# Shaping a minibinder for L-rhamnose 1-epimerase

The target is L-rhamnose 1-epimerase from Actinomycetes, an enzyme that interconverts the alpha and beta forms of the sugar rhamnose. The site considered here draws on helices, strands and loops, and mixes aromatic and aliphatic side chains with polar and acidic ones.

Target sequence: MRHFCFQLQVKPGHFAAYRAAHAAVWPDMLKALQETGWHNYSIFMREDGLLIGYFEAEDLQANLDGMAATEVNARWQASMADHFVDLDVPVDQAFQYLDEVFNLDDQLGQS

The binder is a helical miniprotein of 67 residues.

Starting sequence: SREEEEAIRRLKEVFREWEERGASPLDKELVYEILRLIRFLRRIGTERALRVAKEYYIKIMKYLPPV

Backbone model:
């Protein structure tokens, strides 16, 4: 199973709203994530609103295609759109995947 | 403006190319170019540039991990 990590910036003034939306994610959104193959999906927020997301997946494109086909994801995306930075910020605050440089189990699995 | 028209044309072109290649979020060069063009249009700030930038932001975010 592959490991993925990304970053994304929440707008100043939106941190509490973002936290509140994630404290109790919609049950049908949770089900869709489970059914489309997102494992160990965690989102962390730094004090300045930078998000670090981590998940595991067998096939990222298949996960994304599955989510794109659901109505719940369309509703979720619409509800979340206002929380992220306006696109006039530096590109390093936009969505980016981060490279994995170390994984313990990968290296131990060689034994 | 001419600069605005060029950016809109390029954004539509790059987005179409990205879609034709499977709309993969791992195609970082095309994804980052799309995001850069959206940002540029917002900096121009005309009503048309802002409308196009919002349209394409919504389009691309549907193909990234749900956040």
């Amino acid at each position: 199973m592959r490991h993925f990590c990304f970053q994304l910036q929440v707008k100043p003034g939106h941190f509490a709203a973002y936290r509140a939306a994630h404290a109790a994610v919609w049950p049908d959104m949770l089900k869709a994530l489970q059914e489309t193959g997102w494992h160990n999906y965690s989102i962390f927020m730094r004090e300045d609103g930078l998000l670090i997301g981590y998940f595991e997946a067998e096939d990222l494109q298949a996960n994304l295609d599955g989510m794109a086909a659901t109505e719940v994801n369309a509703r979720w995306q619409a509800s979340m759109a206002d929380h992220f930075v306006d696109l006039d910020v530096p590109v390093d605050q936009a969505f980016q995947y981060l490279d994995e440089v170390f994984n313990l189990d990968d290296q131990l699995g060689q034994s | 403006s001419r600069e605005e028209e060029e950016a809109i044309r390029r954004l539509k072109e790059v987005f179409r190319e990205w879609e034709e290649r499977g709309a993969s979020p791992l195609d970082k060069e095309l994804v980052y170019e799309i995001l850069r063009l959206i940002r540029f249009l917002r900096r121009i700030g005309t009503e048309r540039a802002l409308r196009v930038a919002k349209e394409y932001y919504i389009k691309i975010m549907k193909y990234l991990p749900p956040v």

All structures and binding effects here are predicted by computation, with nothing measured in the laboratory. Each design makes one or two substitutions in the template, meaning the best binder so far. At the outset, the calculation cannot place the binder on the target with confidence.

## 1. R42K

Arg42, in the binder's second helix, has no contacts that can be trusted. What happens when lysine replaces it?

Prediction: Binding is expected to stay about the same. The substitution keeps the positive charge, the binder's placement remains uncertain, and the starting sequence stays the template.

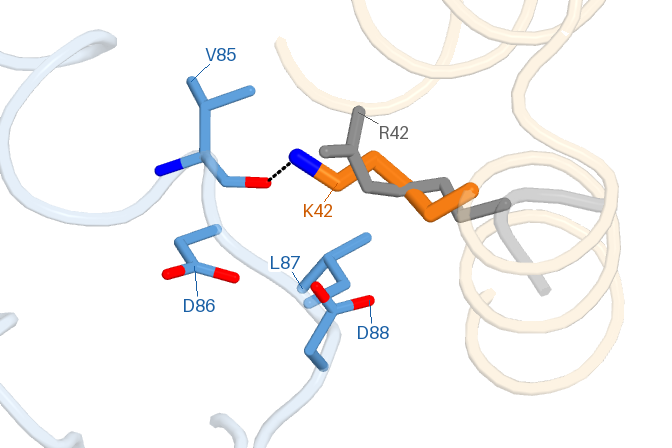
R42K, with the old side chain in gray, the new one in orange, and target residues Val85, Asp86, Leu87 and Asp88 in blue. Each close-up shows one of several predicted models, with close polar atoms joined by dashes; the description keeps to bonds found in a majority of the models.

## 2. Y63R

Tyr63 sits in the binder's third helix, with no reliable partner on the target. Does trading its aromatic ring for a positive charge matter?

Prediction: The calculation has no preference, and the substitution is set aside. The binder still lacks a settled position, so no contact can be assigned to the arginine.

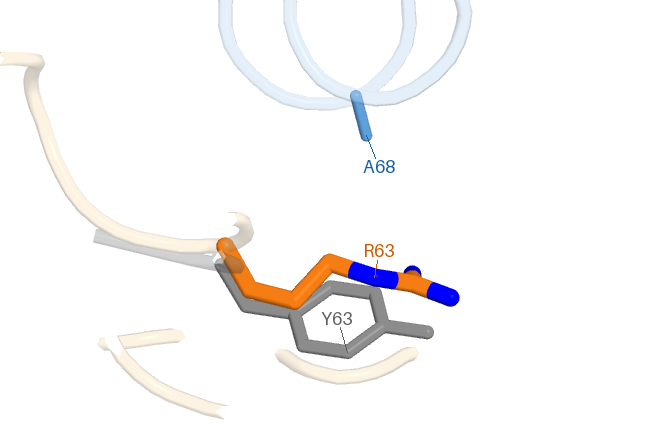
Y63R, shown with the target's Ala68.

## 3. P65L

Pro65 lies in the binder's C-terminal tail, its contacts undefined. What does leucine do here?

Prediction: It is predicted to be neutral, and the template stands. Leucine frees the backbone and offers a larger hydrophobic side chain, but no convincing complex emerges.

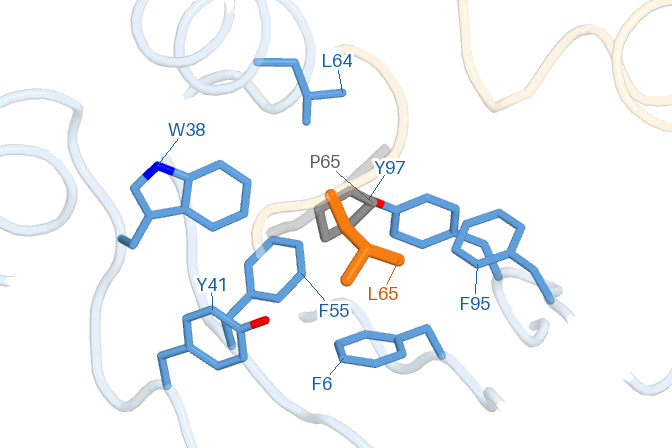
P65L among target residues including Trp38, Phe55, Phe95 and Tyr97.

## 4. K28H

Lys28, in the binder's second helix, has no dependable target contact. How does the shorter, mostly uncharged histidine compare?

Prediction: There is neither a predicted gain nor a loss. How the two proteins meet remains unresolved, and lysine stays.

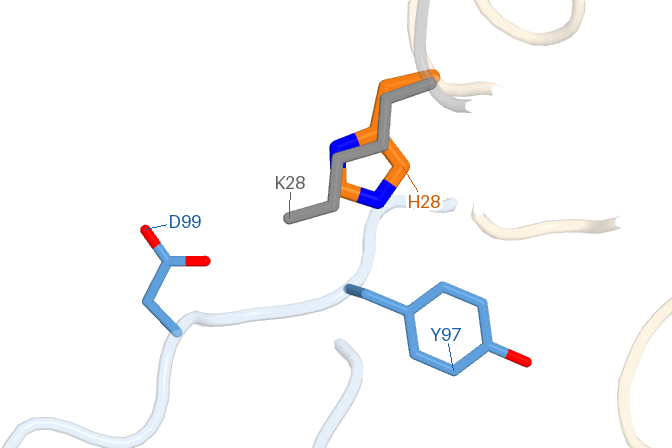
K28H with the target's Tyr97 and Asp99.

## 5. I38S

Ile38 is a hydrophobic residue of the binder's second helix, with no established partner. What follows from making it a small, polar serine?

Prediction: The substitution is predicted to be harmless, and it is not kept. With neither version reliably docked, the tie says little about what this position needs in a formed interface.

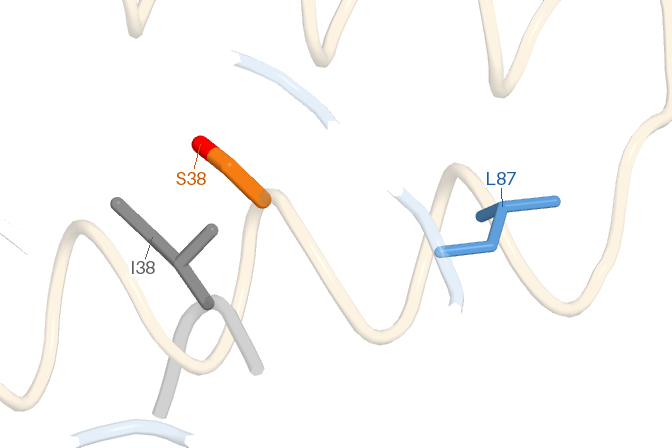
I38S beside the target's Leu87.

## 6. A23K/Y57K

The binder's Ala23 is in the loop between its first two helices, and its Tyr57 is in the third helix. Neither has defined contacts. What if both become lysine?

Prediction: The pair is expected to make little difference, and the template is unchanged. In this model, the binder's Lys57 forms a salt bridge with the target's Asp86, while its Lys23 grazes the target's Gln61. A plausible charge pair evidently does not guarantee a better design.

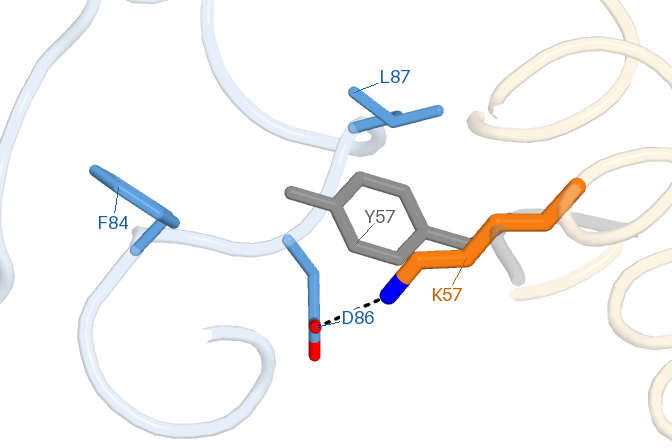
Y57K with target residues Phe84, Asp86 and Leu87.

## 7. V67L

Val67 ends the binder's tail and has no trustworthy position on the target. Does a slightly larger hydrophobic side chain change things?

Prediction: Computed binding is much the same. The leucine version cannot be placed with confidence either, so valine remains.

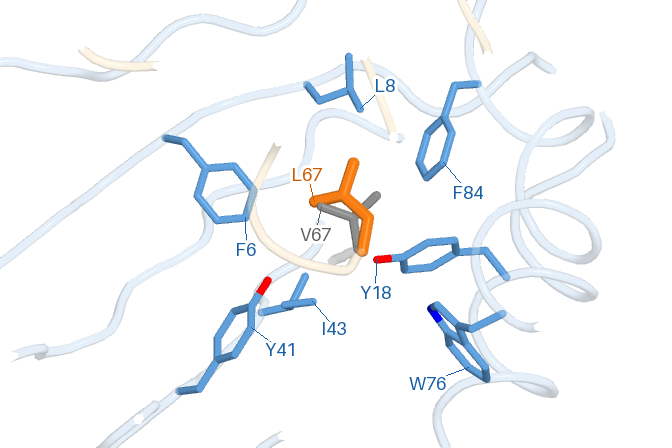
V67L among target residues including Phe6, Leu8, Trp76 and Phe84.

## 8. M61R

Met61, in the binder's third helix, has no assignable contacts. What is the effect of arginine, which is also long and flexible but carries a charge?

Prediction: M61R is predicted to strengthen binding, and this design becomes the template. The binder now takes a defined position, with its Arg61 resting against the target's Gln77 and hydrogen-bonding to it through both backbone and side chain. Arginine can donate hydrogen bonds that methionine's side chain cannot, which may help settle the helix here.

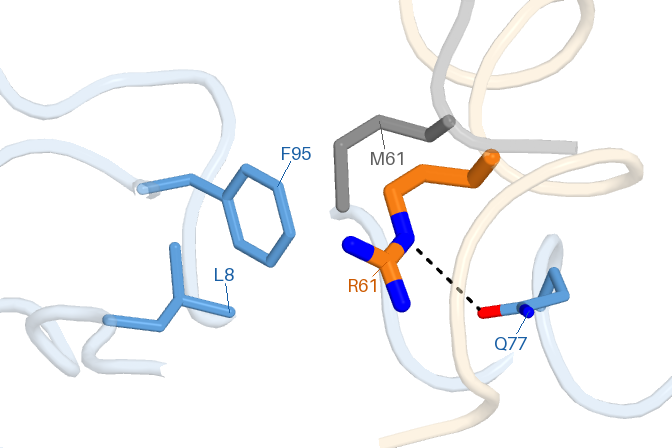
M61R with the target's Leu8, Gln77 and Phe95.

## 9. L35A

Leu35, in the binder's second helix, lies against the target's Phe95. What happens when it is trimmed to alanine?

Prediction: The trim is predicted to be harmless, though it is not adopted. Alanine touches the target's Ala94 instead, while the binder's Leu64 and Pro65 take up contact with the target's Phe95, perhaps compensating. The binder's Arg61 also loses its side-chain hydrogen bond to the target's Gln77, so that bond alone probably does not explain design 8.

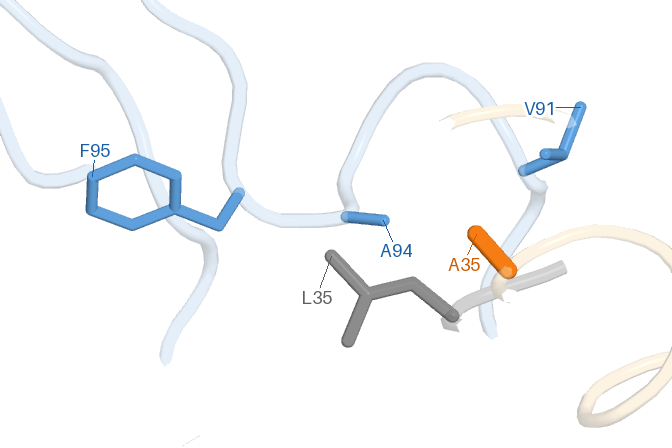
L35A with target residues Val91, Ala94 and Phe95.

## 10. R43N

Arg43, in the binder's second helix, makes no lasting contact with the target. How does the shorter, neutral asparagine fare?

Prediction: It is expected neither to help nor to hurt, and arginine stays. The asparagine hydrogen-bonds to the backbone of the target's Leu87, and the binder's Leu64 reaches the target's Phe95, but the binder's Arg61 loses its side-chain bond to the target's Gln77. These changes may offset one another.

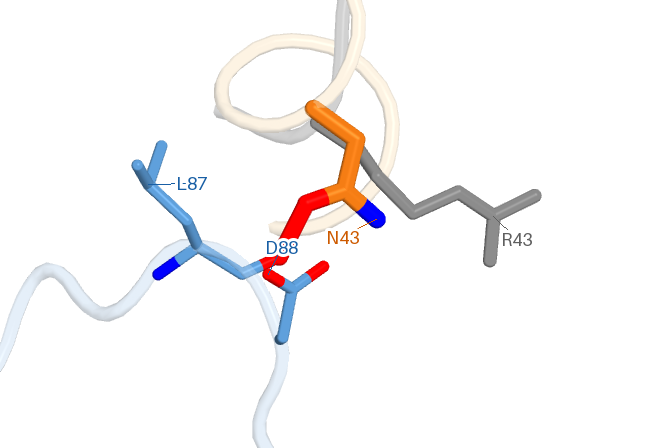
R43N beside the target's Leu87 and Asp88.

## 11. Y32F

Tyr32, in the binder's second helix, leans on the target's Gln96 and hydrogen-bonds to the backbone of neighboring Tyr97. What comes of removing just its hydroxyl?

Prediction: Y32F is predicted to weaken binding and is dropped. The binder no longer docks reliably. Phenylalanine keeps the ring but cannot make the hydrogen bond, which suggests that the hydroxyl helps position this template.

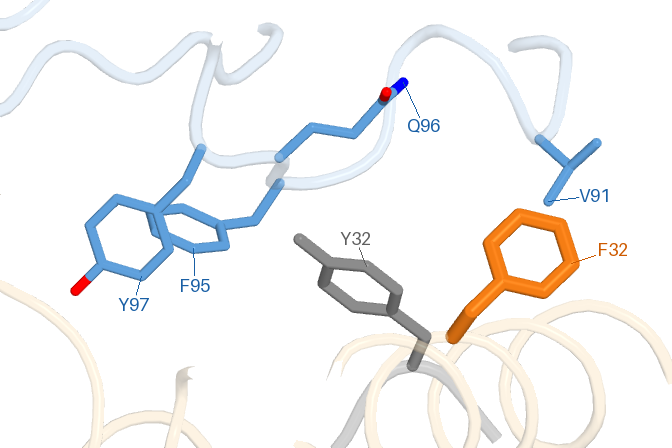
Y32F with the target's Val91, Phe95, Gln96 and Tyr97.

## 12. P25L

Pro25, in the loop leading into the binder's second helix, sits against the target's Gln61 and Leu64. How does leucine compare?

Prediction: Leucine is disfavored by the calculation, so proline stays. The arrangement of the complex becomes uncertain, leaving no new contacts to inspect. Proline's ring restricts the backbone and may hold this loop in a shape that leucine does not maintain.

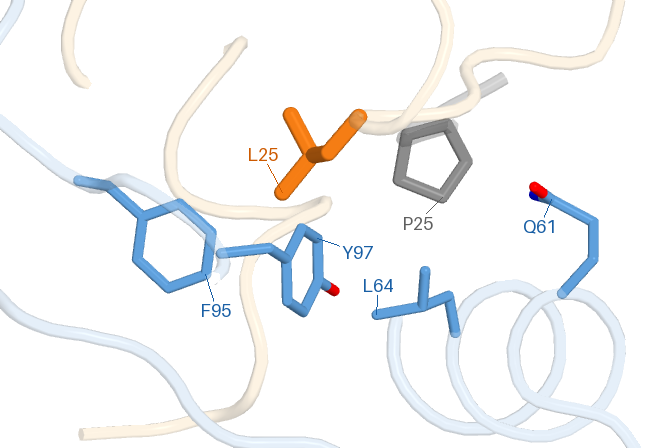
P25L with target residues Gln61, Leu64, Phe95 and Tyr97.

## 13. V31Y

Val31, in the binder's second helix, has no consistent contact with the target. What does the much larger tyrosine do?

Prediction: The result is a predicted gain, and V31Y joins the template. The tyrosine hydrogen-bonds to the backbone of the target's Phe95, so its reach and polar tip are probably what count. The surroundings shift too: the binder's Pro25 moves from the target's Gln61 and Leu64 to Phe95 and Tyr97, and the binder's Tyr32 gains contact with the target's Val91.

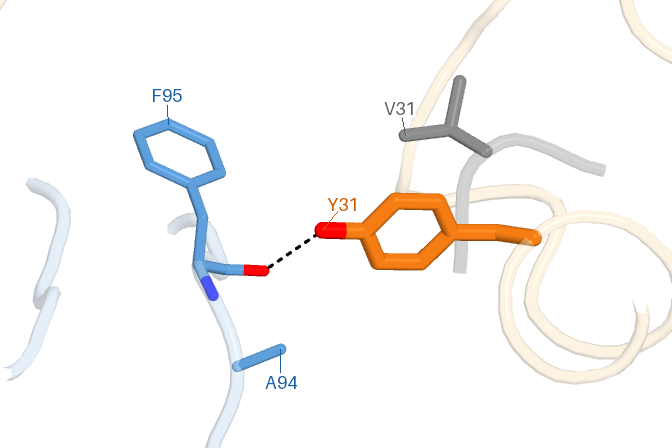
V31Y beside the target's Ala94 and Phe95.

## 14. P66I

Pro66, in the binder's tail, nestles among the target's Met29, Leu33, Trp38 and Met67, and its backbone hydrogen-bonds to the target's Tyr41. What if isoleucine takes its place?

Prediction: The substitution is expected to hurt and is not kept. Isoleucine retains the same partners and the hydrogen bond, so the local contacts do not explain the loss. Farther away, the binder's Tyr57 and Lys62 lose touch with the target's Ala81 and Ala74, respectively. Proline's rigidity may help tail and helix fit at the same time.

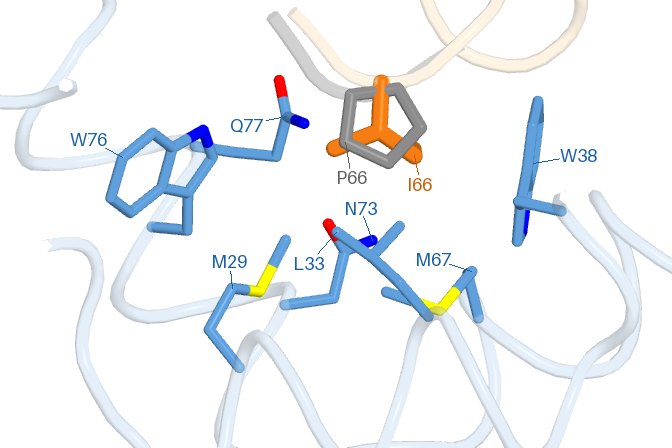
P66I among target residues including Met29, Leu33, Trp38 and Met67.

## 15. I38V/R42K

Ile38 and Arg42, a turn apart in the binder's second helix, both touch the target's Leu87, and the arginine forms a salt bridge with the target's Asp88. What do two conservative substitutions do together?

Prediction: The pair is predicted to be helpful, and both are carried forward. Valine and lysine preserve those contacts, although the lysine comes near a like charge, the target's Lys11. Smaller side chains might fit this target loop more comfortably, but the contacts give no clear reason, and neither substitution can be credited alone. Design 1 tests R42K only in a binder without a defined position.

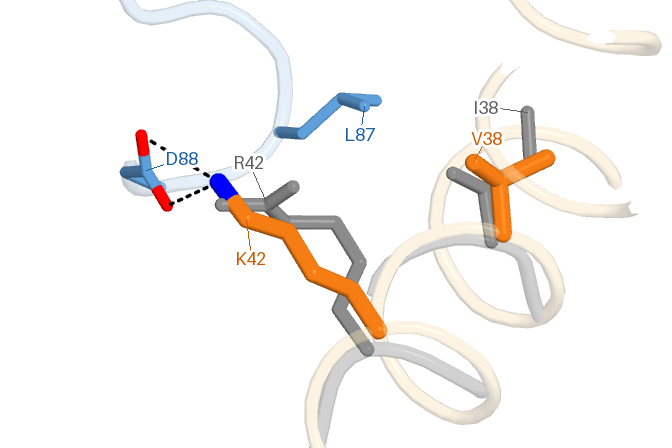
I38V/R42K with the target's Leu87 and Asp88.

## 16. Y63R

Tyr63, at the end of the binder's third helix, now brushes the target's Leu64. What does arginine do in this setting?

Prediction: Y63R is favored by the calculation and enters the template. The arginine only skims the target's Leu64, Asp65 and Ala68, though attraction to the negative aspartate may contribute. The binder's Pro65 also gains contact with the target's Leu64, and the binder's Lys42 is no longer close to the target's Lys11. The same substitution is neutral in design 2, so its value seems to depend on the rest of the interface being in place.

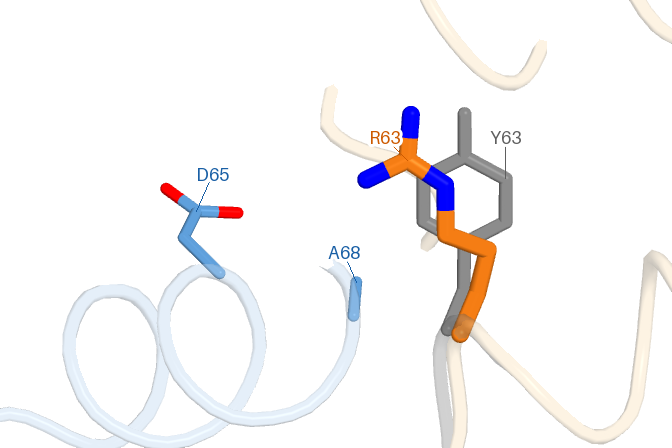
Y63R beside the target's Asp65 and Ala68.

## 17. L37N

Leu37, in the binder's second helix, has no persistent target contact. Does making it a polar asparagine matter?

Prediction: L37N is predicted to strengthen binding and is kept. The asparagine makes no regular contact either, so any effect is presumably indirect. In the binder's third helix, the Arg61 side chain regains a hydrogen bond to the target's Gln77, and the backbone of binder Lys62 gains one to the target's Asn73. A small adjustment between the binder's helices could be responsible.

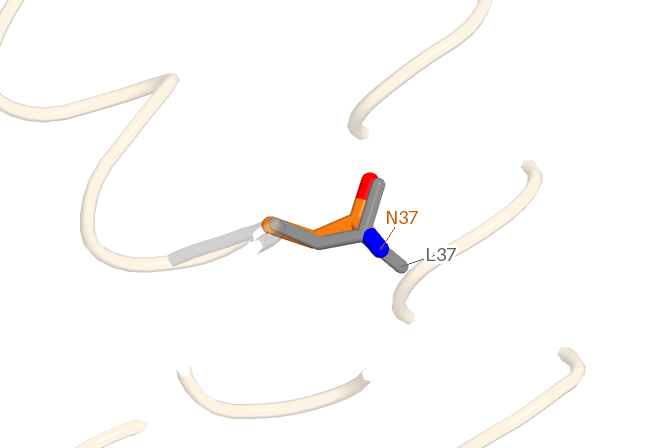
L37N, with no target residue near enough to be drawn.

## 18. R61M

The binder's Arg61 lies against the target's Gln77, hydrogen-bonding through backbone and side chain. What happens if methionine returns to this third-helix position?

Prediction: This is a predicted loss, and arginine stays. Methionine keeps the backbone bond and touches more of the target, adding Met80, Ala81 and Phe84. However, the side-chain hydrogen bond disappears, as do the salt bridge from binder Lys42 to target Asp88 and the hydrogen bond from binder Tyr57 to target Asp86. Together with design 8, this suggests that arginine supports a wider set of polar contacts that extra hydrophobic contact does not replace.

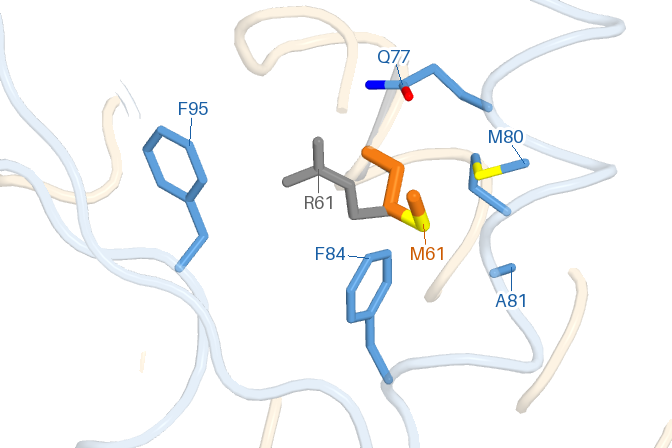
R61M with target residues Gln77, Met80, Ala81, Phe84 and Phe95.

## 19. R63Y

In the current template, Arg63 of the binder's third helix forms a salt bridge with the target's Asp65. How does tyrosine compare now?

Prediction: R63Y is predicted to weaken binding greatly, and the template is retained. Tyrosine cannot form the salt bridge and makes only glancing contact with the target's Leu64. Hydrogen bonds from the binder's Arg61 side chain and Lys62 backbone to the target's Gln77 and Asn73 are also lost. The charge pair probably helps seat this whole end of the helix.

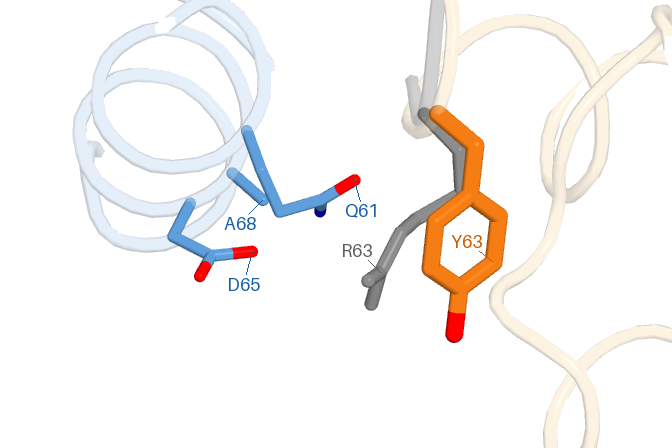
R63Y with the target's Gln61, Asp65 and Ala68.

## What the target asks of a binder

The best binder is design 17, which carries V31Y/L37N/I38V/R42K/M61R/Y63R. The calculation favors it far above the start and models its interface with confidence.

Final sequence: SREEEEAIRRLKEVFREWEERGASPLDKELYYEILRNVRFLKRIGTERALRVAKEYYIKIRKRLPPV

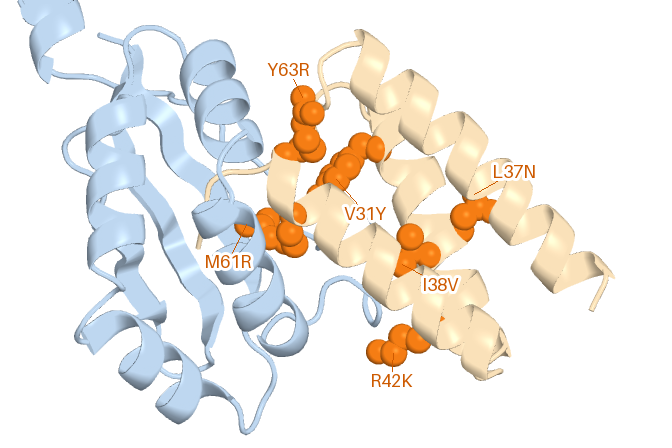
The whole final complex, with the target in pale blue, the binder in pale orange, and side chains that differ from the start as orange spheres.

The predictions favor a hydrophobic tail lodged among the target's aromatic and aliphatic residues. The binder's Leu64 touches the target's Phe95, and its Pro65 meets a target patch that includes Trp38, Phe55 and Tyr97. Its Pro66 fits among the target's Met29, Leu33, Trp38 and Met67, while its Val67 reaches the target's Phe6, Leu8 and Phe84.

That tail is present from the start, so it appears to need support from the helices. In the binder's third helix, the predictions favor arginine at 61, facing the target's Gln77, and at 63, facing the target's Asp65. In the second helix, they favor tyrosine at 31 to reach the backbone of the target's Phe95, and tyrosine over phenylalanine at 32, although that residue ends up against the target's Val91 and Asp92 without its earlier hydrogen bond.

The target's loop from Asp86 to Asp88 is met by an aliphatic side chain at binder position 38, a positive charge at 42 and a hydrogen-bonding tyrosine at 57. The binder's Val38 and Lys42 are supported only as a pair, and its Asn37 seems to help indirectly.

The predictions argue against leucine for the binder's Pro25, isoleucine for its Pro66, removal of its Tyr32 hydroxyl, and a return to methionine at 61 or, above all, tyrosine at 63. Overall, they favor a proline-stiffened hydrophobic tail held in place by well-positioned polar and positively charged side chains.